The binder covered a largely helical surface of YncA, an L-amino acid N-acyltransferase from Bacteroidota, where phenylalanine and leucine side chains lay among charged residues. Two helices of the 93-residue minibinder rested on this surface, while a long loop and a third helix reached toward the neighboring target loops.

Target sequence: MEKITIRDVRKEDCPRIMELIQELAVYEKAPEAVTVTFEEFEAAGFGENPVWKAFAAVHTDNDQETIVGFALYYVRYSTWKGCRLYLEDLVVTESFRGKRIGHLLFERLFEEVREKKFNGINWQVLEWNEPAIRFYKKLNASFDPEWWNASIDF

Starting binder: EEELVARSDEEQAELARILLERLRRNGTPELWEAYLELLRALSEPDDDFDLFQDPALGDPDSPEGQEKRRRARERRARRAAAGEEPREIRIRV

This is the structural model for those sequences.
Amino acid sequence: MEKITIRDVRKEDCPRIMELIQELAVYEKAPEAVTVTFEEFEAAGFGENPVWKAFAAVHTDNDQETIVGFALYYVRYSTWKGCRLYLEDLVVTESFRGKRIGHLLFERLFEEVREKKFNGINWQVLEWNEPAIRFYKKLNASFDPEWWNASIDF
Amino acid sequence: EEELVARSDEEQAELARILLERLRRNGTPELWEAYLELLRALSEPDDDFDLFQDPALGDPDSPEGQEKRRRARERRARRAAAGEEPREIRIRV
């Protein structure tokens, strides 16, 4: 029987997660933008001082499991509001889009907020991504365009 | 026992605001489940959520972004042609 389940990402899933990250980068015509090594990525999730946690969307067909999406977050500390879930990536492989898998991952993130007693959840959205913004507004998300995302790469 | 109803995008956002306000004051398992139920009800088979992590949709001039927006418009047009109205959402608290 075919099914989609959500579970914690495990260390052995990291090669597949990196494939999905690279798939997105290739789709965006920026394959060179992913500069983190596999070893750095794996250690950041499962090393001595883990930074990120993730959930995998797993498609099972006759005992064959394939990770078809993931949601990856880290804790962002707000000096005004405490620990918050910062969603870095929510990815679903192209052949599995339109099957509500992104919704299942997003729901799991809200359950994580409850379980870890985070004080909120944050993410970014491109300002002209009208479908995403429409969905987030129905969830009563707040948008703060007054703060610019500033960065310097080294 | 209370039933909350929302039909339009604006009413859905207001329902979410009410549930979040109640959760902040006194977060019971029942209120959490009600908010999660709203999240599930807001997702549809043609949910644009799978497109939210696609930066090509954020670039209106890219071929990929244009195609994805065209597909989204086509799905919306098919629903309108079928006579579908905005779904009514009912949440019990």
């Amino acid at each position: 029987m075919e099914k989609i389940t959500i579970r914690d990402v495990r260390k052995e899933d990291c090669p597949r997660i990196m494939e999905l990250i690279q798939e997105l980068a290739v789709y965006e015509k920026a394959p060179e933008a992913v500069t983190v090594t596999f070893e750095e990525f794996e250690a950041a999730g499962f090393g001595e001082n883990p930074v990120w946690k993730a959930f995998a969307a797993v498609h099972t067909d006759n005992d064959q499991e394939t990770i078809v999406g993931f949601a990856l977050y880290y804790v962002r500390y707000s000096t005004w509001k405490g620990c918050r879930l910062y969603l870095e990536d929510l990815v679903v492989t192209e052949s599995f889009r339109g099957k509500r898998i992104g919704h299942l991952l997003f729901e799991r993130l809200f359950e994580e907020v409850r379980e870890k007693k985070f004080n909120g959840i944050n993410w970014q959205v491109l300002e002209w991504n009208e479908p995403a913004i429409r969905f987030y507004k129905k969830l009563n998300a707040s948008f703060d365009p007054e703060w610019w995302n500033a960065s310097i790469d080294f | 026992e209370e039933e909350l109803v929302a039909r339009s995008d604006e009413e859905q956002a207001e329902l979410a605001r009410i549930l979040l306000e109640r959760l902040r004051r006194n977060g019971t398992p029942e209120l959490w489940e009600a908010y999660l139920e709203l999240l599930r009800a807001l997702s549809e088979p043609d949910d644009d959520f799978d497109l939210f992590q696609d930066p090509a949709l954020g670039d209106p001039d890219s071929p990929e972004g244009q195609e994805k927006r065209r597909r989204a418009r086509e799905r919306r047009a098919r629903r309108a042609a079928a006579g579908e109205e905005p779904r009514e959402i009912r949440i019990r608290v």

Nothing here was made or assayed, so all structures and effects on binding are predictions. Each mutant was built from and compared with the parent, meaning the best design up to that point.

## Mutant 1: D9K

D9K reversed the charge of Asp9, which sat on the binder's first helix and formed a salt bridge with target Lys138. Computed binding went down, and the parent stayed. The mutant could not be placed reliably on the target, probably because the swap removed the acid that had paired with the lysine.

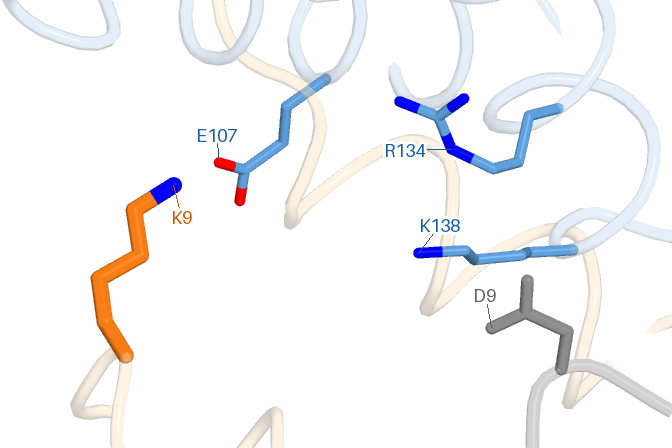
D9K is overlaid on the parent's pose, with the old side chain gray, the new one orange, and target Glu107, Arg134 and Lys138 blue. Dashes in these pictures mark polar contacts in a single prediction; the discussion ignores those that don't recur across predictions.

## Mutant 2: A13D/D50Y

Ala13, on the first helix, grazed target Lys137, Lys138 and Asn140. Asp50, in the long loop, lay against target Arg97 and hydrogen-bonded to the backbone of Gly98. Together the swaps were predicted to impair binding and were dropped. No clear binding geometry emerged. Tyrosine may have been unable to reproduce the short aspartate's backbone bond, or position 13 may have lacked room for an acid.

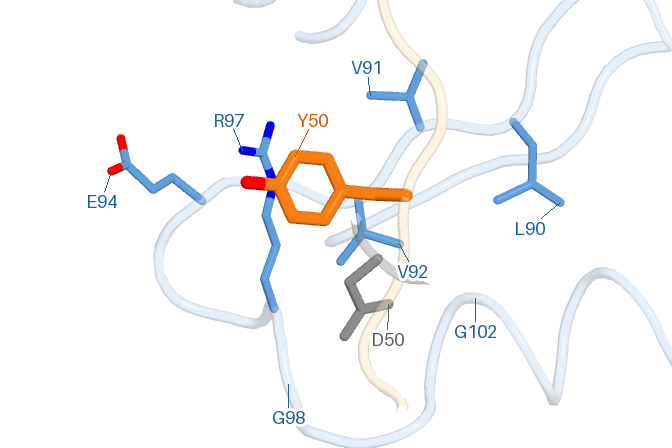
D50Y is overlaid on the parent's pose near target Val92, Arg97, Gly98 and Gly102.

## Mutant 3: D9V

D9V replaced the binder's partner for target Lys138 with a small, uncharged side chain. The modelled interface deteriorated, leaving the pose uncertain, and Asp9 was retained. Since both valine and lysine fared worse, loss of the salt bridge was a simpler explanation than charge repulsion alone.

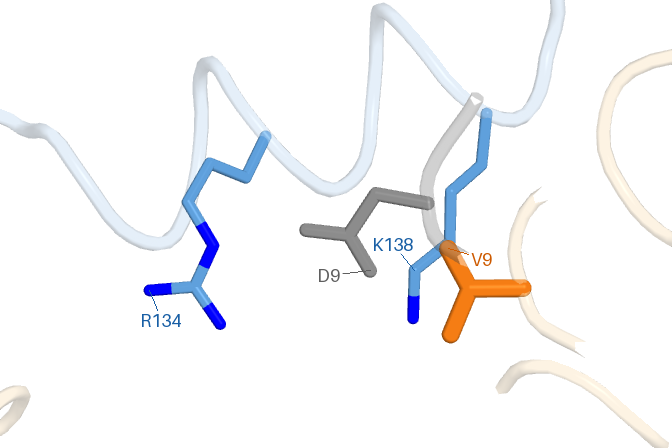
D9V is shown beside target Arg134 and Lys138.

## Mutant 4: L20F/F52Y

Both swaps added bulk. Leu20, on the first helix, touched target Asn140, while Phe52 in the loop rested against target Tyr136 and hydrogen-bonded through its backbone to Asn129. Computed binding fell, and neither swap was kept. Crowding at either site was plausible, but there was no dependable pose in which to check it.

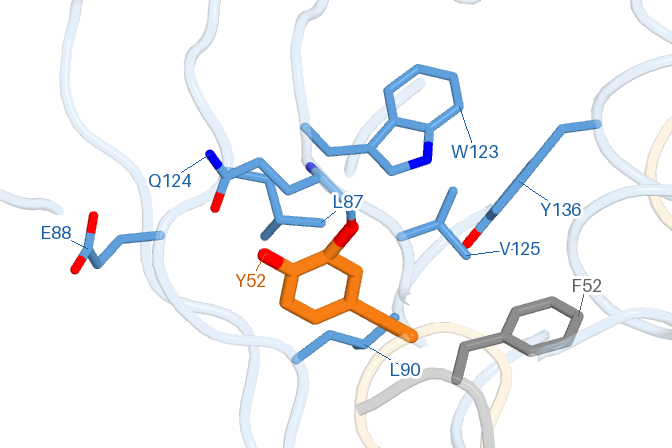
F52Y is shown among target Leu90, Trp123, Val125 and Tyr136.

## Mutant 5: A16L/Q53R

Ala16 tucked its methyl group from the first helix against target Leu139 and Asn140, and the loop's Gln53 made glancing contact with target Leu24 and Glu28. The pair was predicted to impair binding, so the parent stood. The mutant's placement was unresolved. Leucine could have wedged apart a close helix contact, although the added positive charge could equally have been responsible.

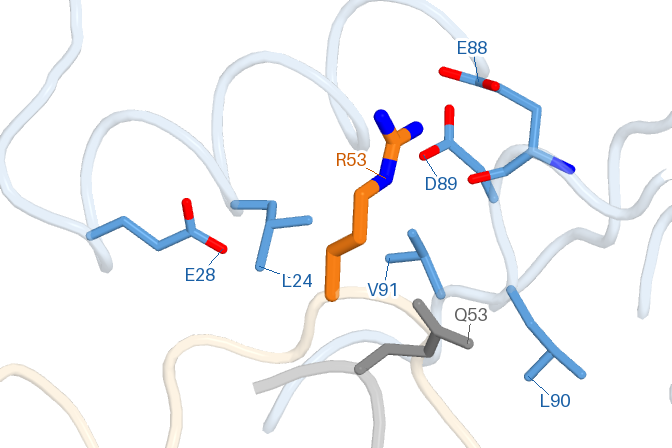
Q53R is overlaid on the parent's pose near target Leu24, Glu28, Glu88 and Asp89.

## Mutant 6: W32Q/L36H

On the binder's second helix, Trp32 lay across target Val113 and Arg114, and Leu36 met target Phe110. With both made more polar, the modelled interface deteriorated, and the swaps were discarded. No convincing pose remained. Glutamine and histidine probably covered this nonpolar patch less well, though their separate costs were unknown.

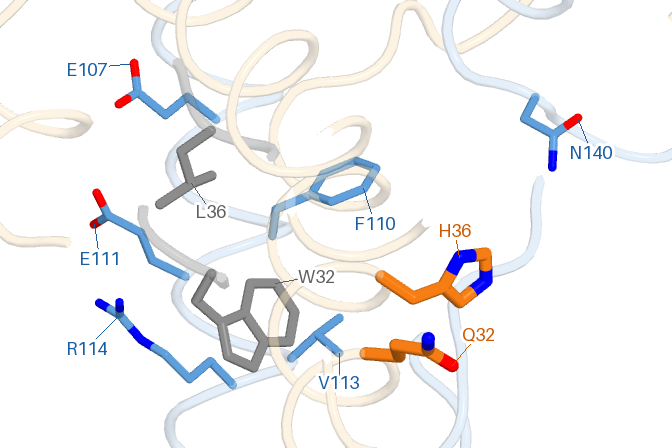
W32Q/L36H is overlaid on the parent's pose near target Phe110, Val113 and Arg114.

## Mutant 7: D48L/F52L

Leucines replaced two binder loop residues: Asp48, which had no persistent target contact, and Phe52, which met target Tyr136 and Asn129. Computed binding was essentially unchanged, and the parent was kept.

Leu48 reached target Gly102, His103, Phe106 and Phe135. Leu52 touched target Leu90, Phe106 and Tyr136 but lacked the backbone bond to Asn129, and binder Asp47 settled against target Gly98. The added nonpolar contact may have merely offset what was lost at position 52.

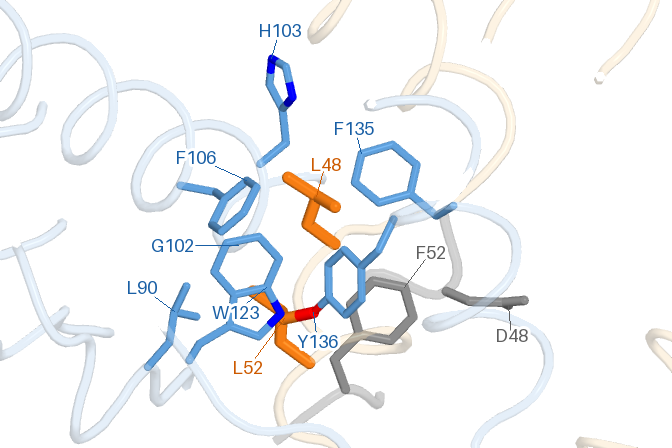
D48L/F52L is shown with target Leu90, His103, Phe106, Phe135 and Tyr136.

## Mutant 8: R17Q

R17Q shortened and neutralized a first-helix side chain that leaned on target Asn140. This swap was predicted to impair binding, and Arg17 stayed. The mutant had no well-defined pose. Arginine's reach may have mattered, but its modest contact did not fully explain the result.

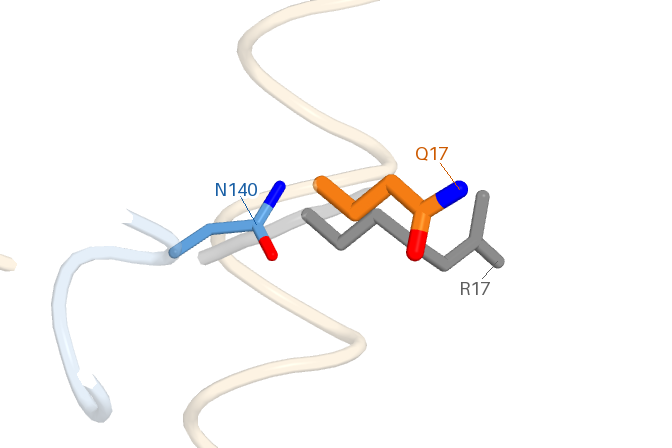
R17Q is shown next to target Asn140.

## Mutant 9: Q53D

Q53D put a shorter, acidic residue in the binder's loop, where glutamine had skimmed target Leu24 and Glu28. Computed binding went up, and this mutant became the parent.

Asp53 only brushed a different stretch of the target, at Gln124, Val125, Leu126 and Asn129, while binder Leu51 gained a contact with target Ala132. The benefit therefore seemed more likely to come from a reseated loop than from any direct interaction of the aspartate.

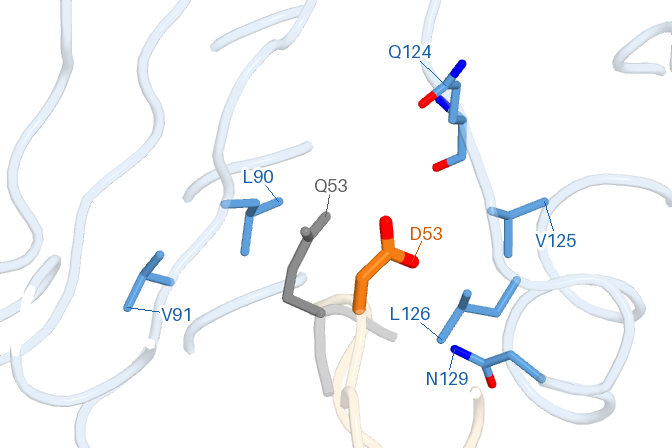
Q53D is shown with target Gln124, Val125, Leu126 and Asn129.

## Mutant 10: L39Q/D53G

Leu39 projected from the second helix into a site formed by target Phe106, Glu107, Phe110 and Leu139, while binder Asp53 had only the light contacts just described. Computed binding went down sharply, and the parent stood. No trustworthy complex was obtained. Burying an amide among nonpolar side chains was a likely cost, and glycine may also have loosened the loop.

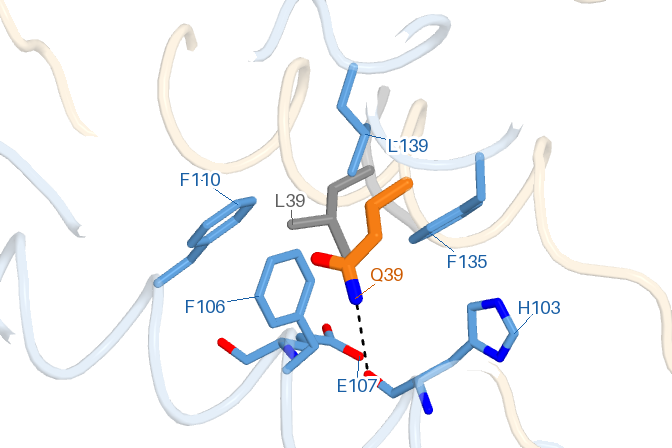
L39Q is shown among target Phe106, Glu107, Phe110 and Leu139.

## Mutant 11: P29D/L39F

Both swaps lay on the second helix, where Pro29 made no lasting target contact and Leu39 occupied the site by target Phe106 and Phe110. The modelled interface improved, and both were carried forward.

Asp29 formed a salt bridge with target Arg114. Phe39 kept the leucine's partners and added target His103 and Phe135, suggesting that the ring filled the site more completely. Either swap could have supplied the gain, which came despite binder Glu33 approaching the similarly charged target Glu111.

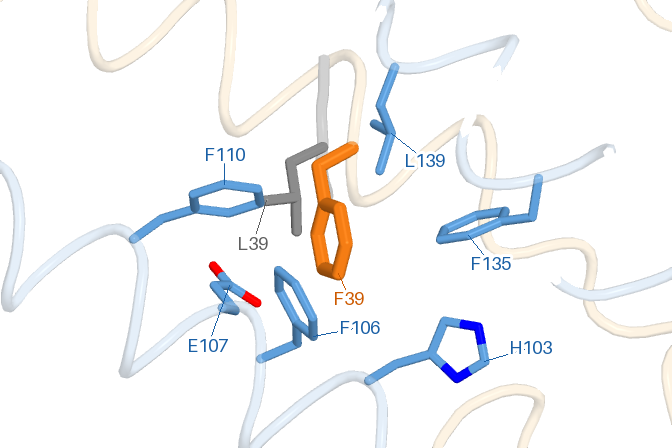
L39F is shown among target His103, Phe106, Phe110, Phe135 and Leu139.

## Mutant 12: Q12R/R69L

In the parent, Gln12 on the first helix rested against target Lys138, and Arg69 on the third helix scarcely reached target Trp128. These swaps were predicted to improve binding, and both passed into the parent.

Leu69 met target Pro131, and binder Glu64 gained a hydrogen bond to target Tyr27. Arg12 still lay against target Lys138, now bringing like charges together. The nonpolar fit of leucine against proline was the more obvious benefit, but neither swap was tried alone.

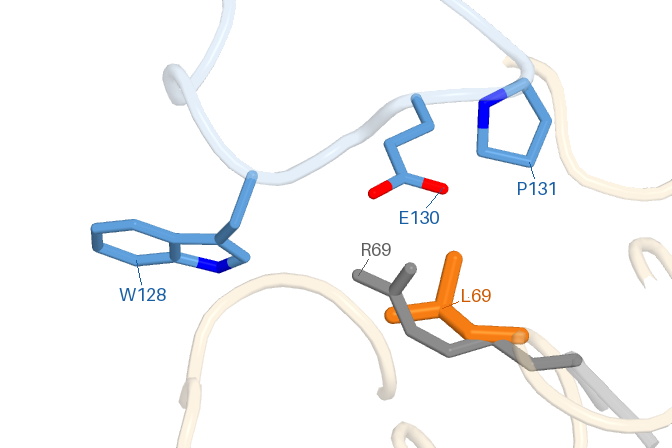
R69L is shown with target Trp128, Glu130 and Pro131.

## Mutant 13: G58A/A72W

Gly58, in the binder's loop, lightly touched target Leu126 and Trp128, whereas Ala72 on the third helix had no consistent partner. Computed binding rose, making this mutant the parent.

Trp72 spanned target Glu130, Pro131 and Arg134, Ala58 contacted target Glu28, and binder Asp9 gained a salt bridge with target Arg134. A broad indole suits the flat surfaces of proline and arginine and plausibly extended the interface, although the loop swap may have contributed too.

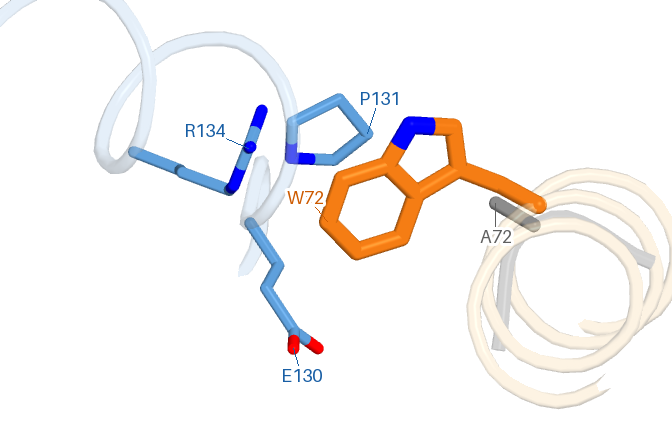
A72W is shown with target Glu130, Pro131 and Arg134.

## Mutant 14: A16L/P55L

Binder Ala16 sat against target Leu139, and Pro55 in the loop nestled among target Leu24, Tyr27 and Arg97. With leucine at both positions, the modelled interface deteriorated badly, and the parent was retained.

Leu16 still touched target Leu139, but Leu55 held no stable contact. Binder Arg12 left target Lys138, and binder Tyr35 lost its hydrogen bond to the backbone of target Leu139. Removing proline may have released the loop, while the larger residue at 16 may have displaced the helices. Both mutants carrying A16L fared worse, but neither isolated it.

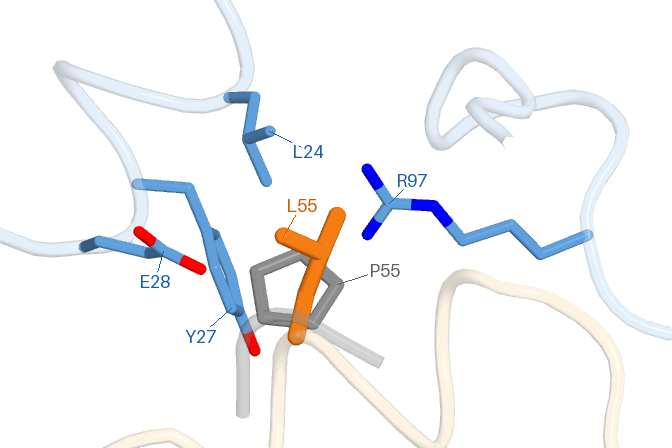
P55L is shown with target Leu24, Tyr27, Glu28 and Arg97.

## Mutant 15: F39I/D50R

Binder Phe39 filled the target's aromatic site, and Asp50 now lay against target Arg100, hydrogen-bonding to the backbone there and at Ile101. The two swaps were predicted to impair binding severely and were not kept.

Ile39 retained only target Phe110 and Leu139. Arg50 lost the backbone bonds and merely grazed target Asn129. The smaller, branched isoleucine probably underfilled the site, and arginine could not accept hydrogen bonds as a carboxylate does. Their shares of the loss could not be separated.

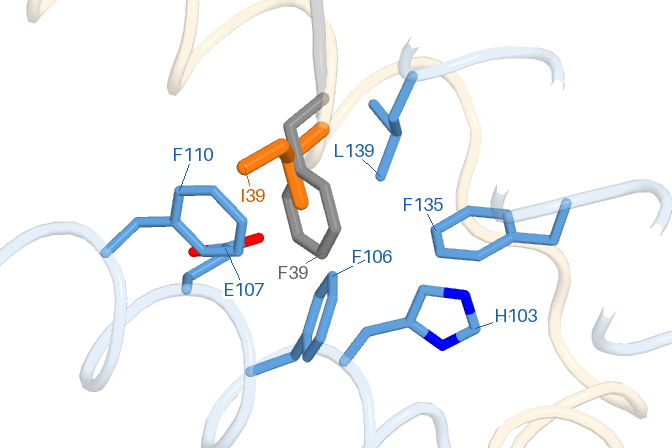
F39I is shown among target His103, Phe106, Phe110, Phe135 and Leu139.

## The resulting design

Mutant 13 ranked highest, with predicted binding far better than the start. It carried Q12R/P29D/L39F/Q53D/G58A/R69L/A72W.

Final binder: EEELVARSDEERAELARILLERLRRNGTDELWEAYLELFRALSEPDDDFDLFDDPALADPDSPEGQEKLRRWRERRARRAAAGEEPREIRIRV

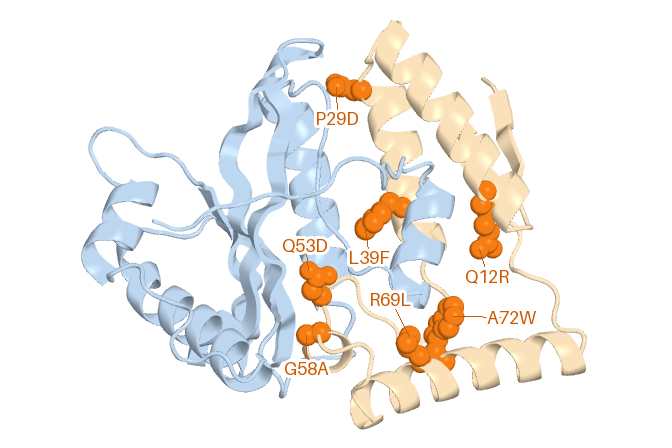
The final complex shows the target in pale blue and the binder in pale orange, with side chains that differ from the start as orange spheres.

The predictions favored a nonpolar face on the binder's second helix, with Trp32 and Leu36 covering the target around Phe110 and Val113, and Phe39 filling the aromatic site. On the third helix, they favored designs with Leu69 and Trp72 over target Pro131. Acids suited the target's basic rim, with binder Asp9 near Arg134 and Lys138 and binder Asp29 near Arg114. The best design also kept a small Ala16 and a long Arg17, and its loop had Asp50 for backbone hydrogen bonds, a short acid at 53 and a rigid Pro55.

Only the preferences at binder positions 9, 17 and 53 rested on single swaps, and the others were inferred from pairs. Within that limit, the predictions argued against removing the acids at 9 and 50, replacing Arg17 with glutamine, making the second helix's contact face polar, shrinking residue 39, enlarging Ala16 or giving up Pro55.